# Editing a minibinder against UPF0310 protein H0X25_07715

Target, the bacterial UPF0310 protein H0X25_07715: MRSYWVGVASREHVLAAVSGGFCQLNHGKEAPLKRMQPGDRLVYYSPREAMRGGESVQAFTAIGEILDRAARQGPEVKGFSPFRRDVQYFNAREAPIKPLLPHLSFAHGTASWGQVLRRGTFRIERGDYQLIAQAMQVFGESD

Starting binder, the first reference: QKVTVTVEFDGKISEFVDSEIDAFIYLVRQHLKKHGKLTPSIKEAIKAFGLENDDDGFVADLYSDDDQ

Backbone model:
Amino acid sequence: MRSYWVGVASREHVLAAVSGGFCQLNHGKEAPLKRMQPGDRLVYYSPREAMRGGESVQAFTAIGEILDRAARQGPEVKGFSPFRRDVQYFNAREAPIKPLLPHLSFAHGTASWGQVLRRGTFRIERGDYQLIAQAMQVFGESD
Amino acid sequence: QKVTVTVEFDGKISEFVDSEIDAFIYLVRQHLKKHGKLTPSIKEAIKAFGLENDDDGFVADLYSDDDQ
């Protein structure tokens, strides 16, 4: 059974991850990556352009499939080597979250939808994934 | 143009640029595991990186006991 995940990162971080063909979650932790299986789907949500005070984005910024490779560490920076998982990113457009909020079951009926996203990584239902994928103009995700 | 964030960990001054934010977060986690609390210097650095807003789960990640 395929699982569907949301990961939260600034647009700047997402663009770097897409360029490198990988994901990092929760600022480089291993645990969330170990929960994901090959063929799982990942959607990145970006609250802001950059971590340090950038403009608001509030949009889904990337979407892809987890590849059949184990998590591995990236280059060491000041004693830290972040964990990464290889991703095949789909050709997609960014989609603002606000028009989707009334229809997303993980955010439906809550005024504090930002609190859900503060988990940094979380599983979503297939229906939520399909809605996001459609908004991002990723076709063929009916499975 | 990168802005440098200066922070003290156990008496040692370190500098971080934006591309090193994950390394900064890792060291803050290690400091918290070791000392159980944040220092004023670390709190100022957290603010300088804009992490106080916790839009991406930074606060939850700090207090998580996940293994690397």

All structures and binding outcomes here are computed predictions, not laboratory measurements.

## Leucine in place of Asp22, glutamine in place of Gly57

Is a mutant with these two edits worth synthesizing for tighter binding?

No, it is predicted to bind far worse. The binder's Asp22 hydrogen-bonds to target Gln24 and His27, and its Gly57 bonds backbone to backbone with target Arg118. The mutant cannot be placed reliably. Leucine's side chain makes no hydrogen bonds and glutamine may strain the loop, so either could be responsible.

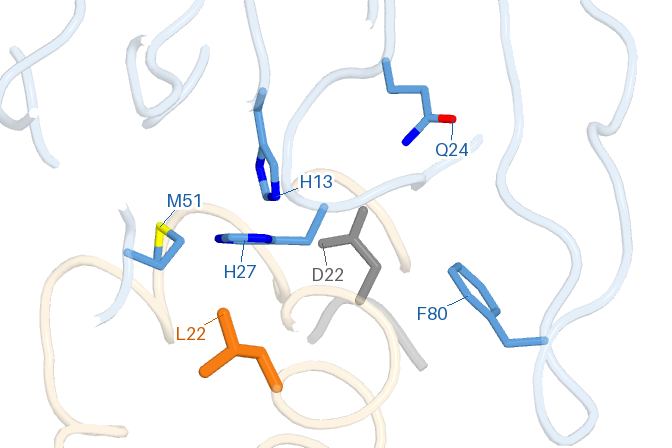
Leucine (orange) in place of Asp22 (gray), overlaid on the reference pose, with target Gln24, His27 and Phe80 (blue). Here and below, any dashes link polar atoms that lie close in one sampled model; the text follows the consensus of the predictions, so the two can differ.

## Phenylalanine in place of Asp56

Is this mutant worse at binding than the reference?

Yes, far worse in the prediction. The binder's Asp56 rests against target Val8 and Met51 and hydrogen-bonds to His27. No dependable structure shows what the larger ring does in this loop.

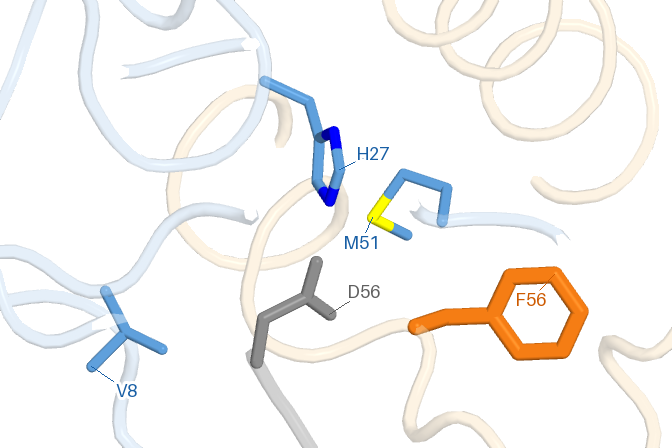
Phenylalanine in place of Asp56, overlaid on the reference pose, with target Val8, His27 and Met51.

## Threonine in place of Ile21, glutamate in place of Asn53

With these edits, is binding tightened or loosened?

Greatly loosened, the prediction suggests. Ile21, in the binder's first helix, meets target Met51, while loop residue Asn53 only grazes the target. The mutant's placement is uncertain. Lost hydrophobic contact is plausible, but neither edit is tested alone.

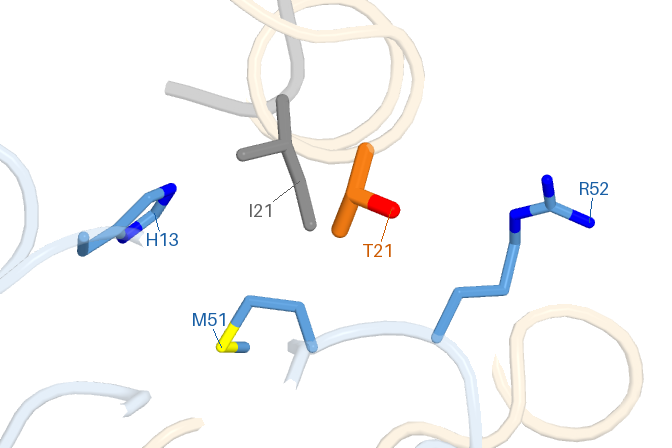
Threonine in place of Ile21, overlaid on the reference pose, with target His13, Met51 and Arg52.

## Tryptophan in place of both Phe16 and Asp55

Would these two tryptophans disrupt binding?

Yes, predicted binding weakens. The binder's Phe16 lies against target Lys78, and its Asp55 touches target Pro47 and forms a salt bridge with Arg48. Tryptophan cannot keep that charge pair, though either edit may contribute, and the mutant has no trustworthy pose.

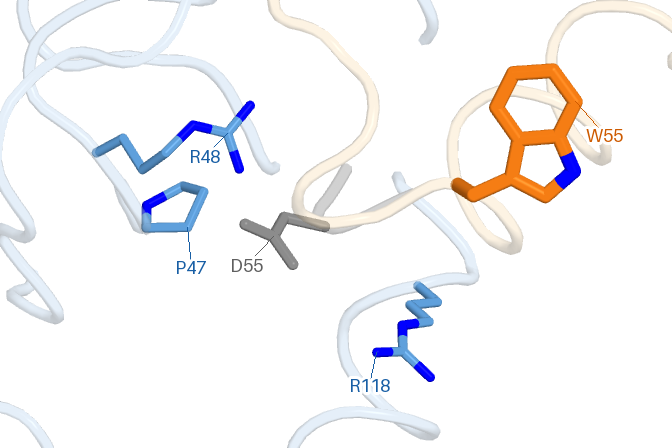
Tryptophan in place of Asp55, overlaid on the reference pose, with target Pro47, Arg48 and Arg118.

## Leucine in place of Phe16

Is this mutant worth making if the goal is tighter binding?

No, it is expected to bind worse. Its position on the target is unresolved, but leucine on the second strand may cover target Lys78 less well than the flat ring does.

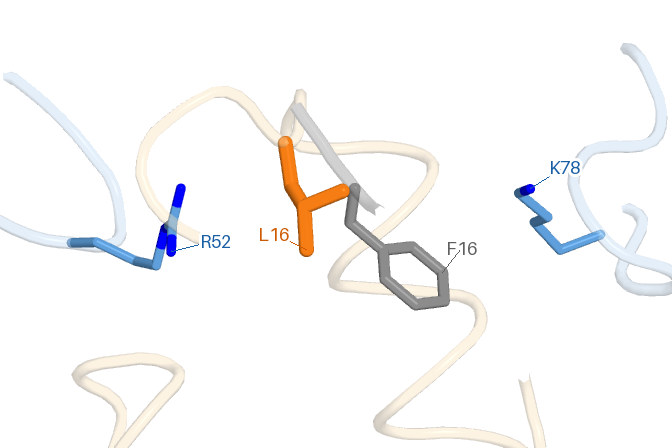
Leucine in place of Phe16, with target Arg52 and Lys78.

## Phenylalanine in place of Leu27

Does this mutant bind worse than the reference?

No, the two are predicted to be comparable. Either side chain, on the first helix, only brushes target Lys78. The starting binder remains the reference.

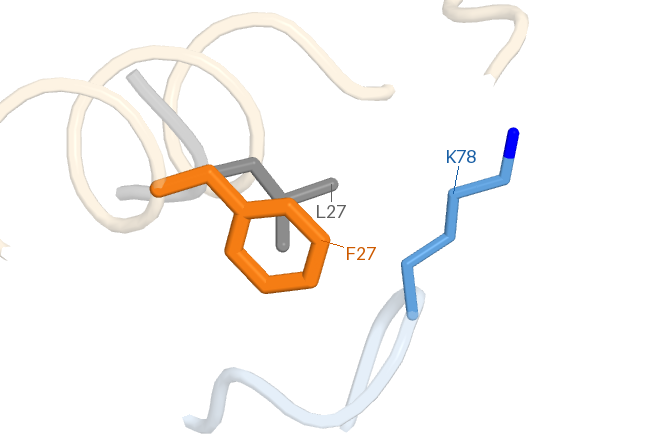
Phenylalanine in place of Leu27, with target Lys78.

## Threonine in place of Ala23, phenylalanine in place of Asp56

Does this pair tighten or loosen binding?

It tightens predicted binding, and the mutant becomes the reference. Where alanine touches only target Val77, threonine also hydrogen-bonds to that residue's backbone and reaches Lys78 and Phe80. The binder's Phe56 settles among target Ala9, Ser10, Pro47, Arg48 and Met51, its backbone bonding to His27. Since Phe56 alone fares badly, threonine may secure a pose that lets the ring fit.

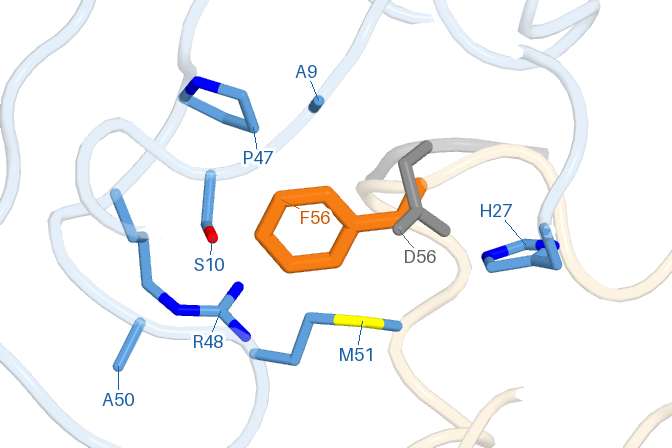
Phenylalanine in place of Asp56, with target Ala9, Ser10, His27, Pro47, Arg48 and Met51.

## Tyrosine in place of Leu27, glutamine in place of Ser41

Would these edits disrupt binding?

No, they enhance modelled binding, and both are kept. Leucine has no steady target contact, whereas tyrosine hydrogen-bonds to the backbone of target Lys78. Binder position 41, in the second helix, makes no lasting contact either way. The hydroxyl, which phenylalanine lacks, is the likelier cause, though its effect is not isolated.

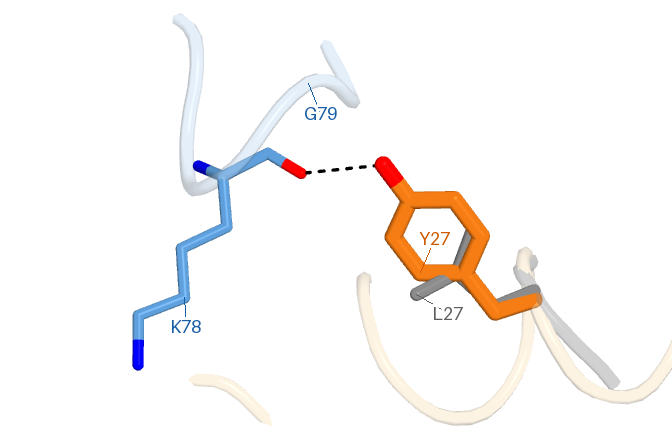
Tyrosine in place of Leu27, with target Lys78 and Gly79.

## Proline in place of Asp22, lysine in place of Arg29

Is this mutant worth synthesizing for a tighter hold?

No, its computed binding is far worse. The reference's Asp22 hydrogen-bonds to target His27, while proline merely skims target Phe80 and may distort the first helix. Lysine loses arginine's packing against target Lys29 but keeps a like charge beside it. Either edit could hurt.

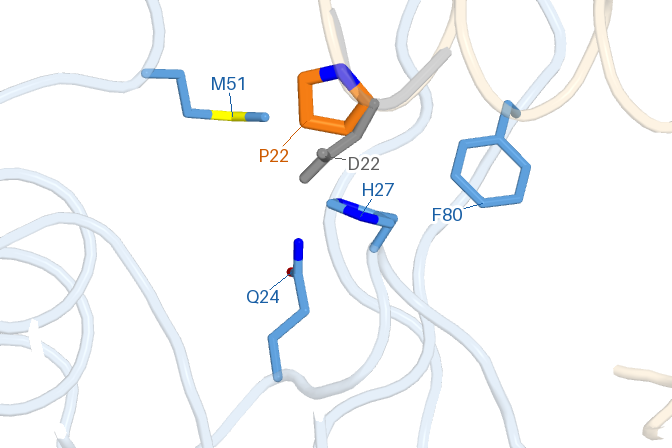
Proline in place of Asp22, with target Gln24, His27 and Phe80.

## Alanine in place of Thr23

Is this reversion worse at binding than the reference?

Yes, it is predicted to be far worse. Alanine cannot make threonine's hydrogen bond to the backbone of target Val77, and no reliable pose emerges. This single edit supports a key role for Thr23 in binders carrying Phe56.

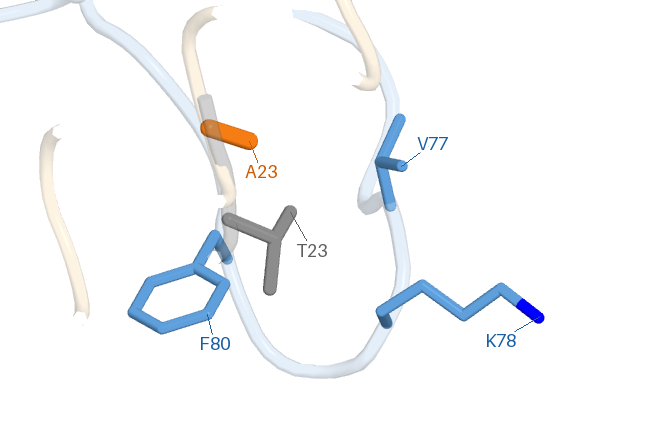
Alanine in place of Thr23, with target Val77, Lys78 and Phe80.

## Tyrosine in place of Phe49

With this added hydroxyl, is binding tightened or loosened?

Loosened, going by the prediction. Both rings, on the second helix, scarcely reach target Arg52, so local contacts do not explain it. Farther away, the binder's Asp66 loses its salt bridge with target Lys29, which may contribute.

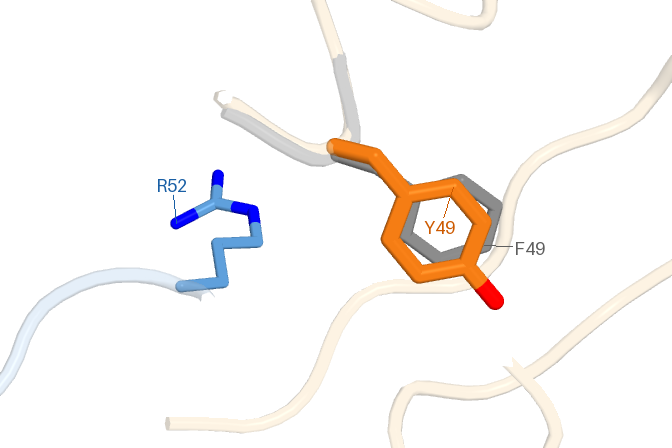
Tyrosine in place of Phe49, with target Arg52.

## Isoleucine in place of Gly57

Would isoleucine in this loop disrupt binding?

Yes, modelled binding suffers. Glycine hardly touches the target in the reference, whereas isoleucine lies against target Arg118, Arg119 and Gly120. Added contact does not explain a loss; the loop may need glycine's backbone freedom.

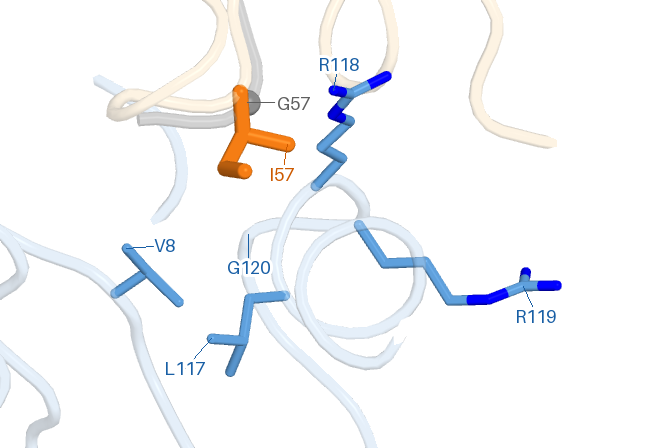
Isoleucine in place of Gly57, with target Arg118, Arg119 and Gly120.

## Threonine in place of Asp61

Is this mutant worth making for tighter binding?

Likely so: predicted binding improves, and it becomes the reference. On the third helix, threonine gives up aspartate's salt bridge with target Lys29 but keeps the backbone bond to it, and adds packing and a hydrogen bond with target Asn26. A small, neutral polar group seems to fit better here.

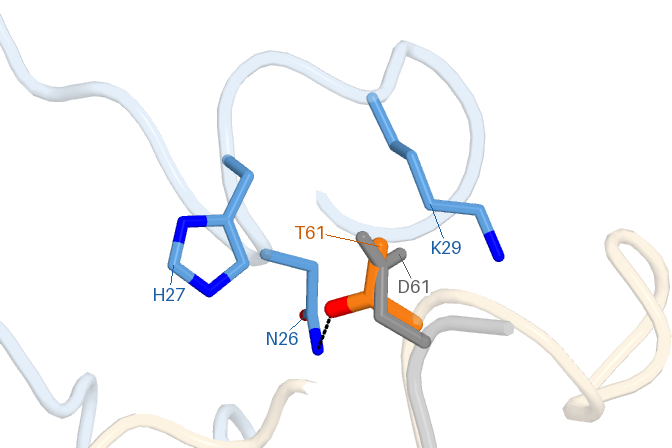
Threonine in place of Asp61, with target Asn26, His27 and Lys29.

## Glutamine in place of Ile25, tyrosine in place of Phe56

Does this mutant bind worse than the reference?

No, predicted binding is comparable, and neither edit is kept. Glutamine leans on target His27 as isoleucine does. Tyrosine keeps most of the ring's packing and hydrogen-bonds to the backbone of target Ala50, but the backbone bond to target His27 goes, as does the salt bridge from binder Asp55 to target Arg48. Gains and losses may cancel.

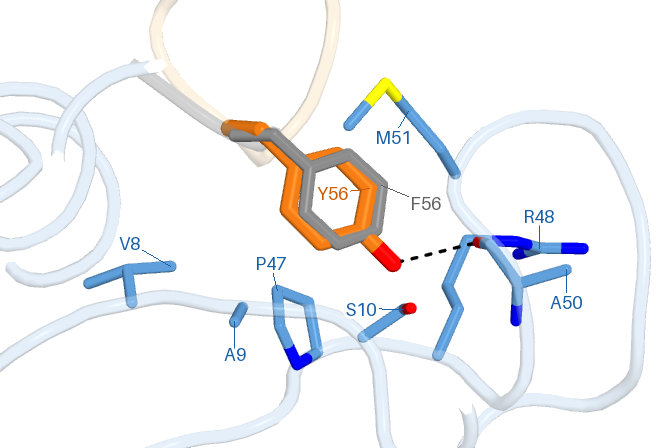
Tyrosine in place of Phe56, with target Ala9, Pro47, Arg48, Ala50 and Met51.

## Proline in place of Lys2

Does proline here tighten or loosen binding?

Seemingly neither, as modelled, so the reference stands. Near the binder's N-terminus, both residues make only glancing contact with target Arg52.

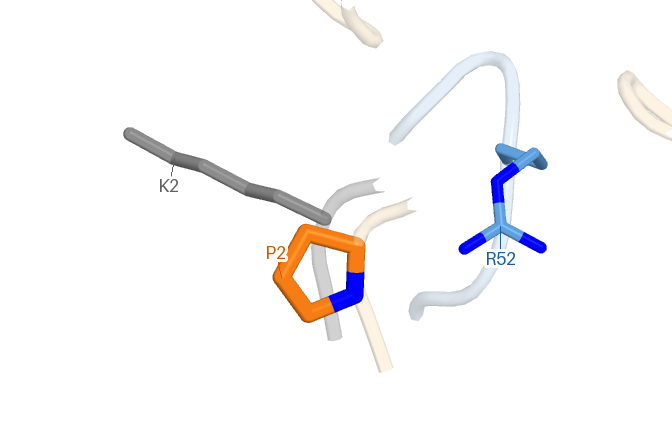
Proline in place of Lys2, with target Arg52.

## Tyrosine in place of Gln68

Would tyrosine at the binder's C-terminus disrupt binding?

No, it enhances predicted binding and is carried forward. Glutamine has no steady partner, while tyrosine lies against target Gly28, Lys29 and Phe80. This packing apparently outweighs losing the hydrogen bond from binder Thr61 to target Asn26 and the salt bridge from binder Asp66 to target Lys29.

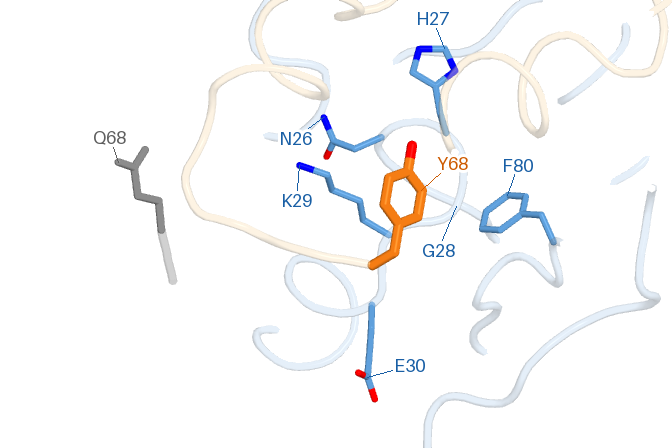
Tyrosine in place of Gln68, with the earlier binder overlaid on the mutant's pose, beside target Gly28, Lys29 and Phe80.

## Glutamine in place of Ala48

Is this mutant worth synthesizing for tighter binding?

Probably not; computed binding looks unchanged, and the reference stays. On the second helix, either residue only grazes target Arg52.

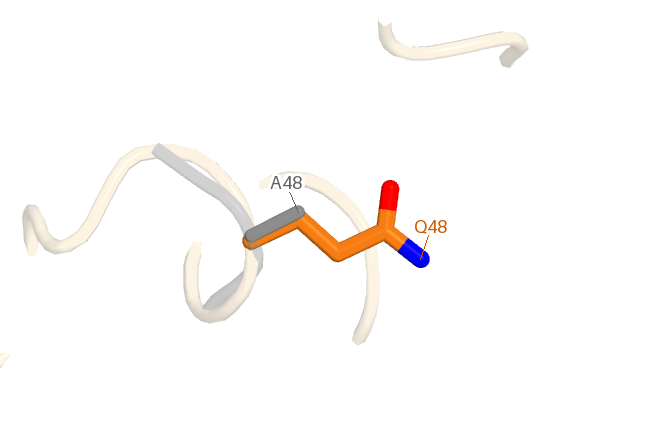
Glutamine in place of Ala48, with no target residue close enough to draw.

## What this target wants from a binder

The best design overall: QKVTVTVEFDGKISEFVDSEIDTFIYYVRQHLKKHGKLTPQIKEAIKAFGLENDDFGFVATLYSDDDY

It carries Thr23, Tyr27, Gln41, Phe56, Thr61 and Tyr68, and is predicted to bind far better than the start, with a confidently modelled interface.

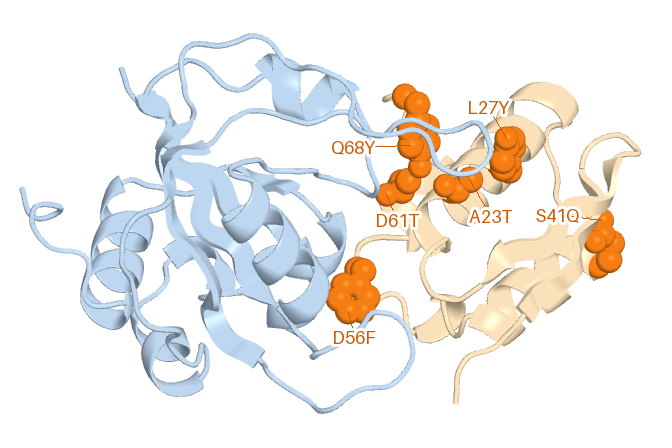
The final complex, with the target pale blue, the binder pale orange and side chains that differ from the start as orange spheres.

The predictions favor hydroxyl-bearing side chains at binder positions 23 and 27, which reach the backbone of target Val77 and Lys78. With Thr23 present, they favor an aromatic ring at 56 against target Pro47 and Met51. Around target Lys29, they prefer threonine at binder position 61 and tyrosine at 68.

They also favor keeping the binder's Phe16 against target Lys78, along with its Phe49 and flexible Gly57. Paired edits suggest, less firmly, keeping hydrophobic Ile21 by target Met51, Asp22 by target His27 and Asp55 by target Arg48. The binder's Asp18 and Glu20 form salt bridges with target Arg52 and Lys78, respectively, but are untested.

The changes to avoid, by these predictions, are bulk at 57, Phe56 alongside Ala23, and probably leucine or proline at 22. The edits at fringe positions 2 and 48 offer no expected gain.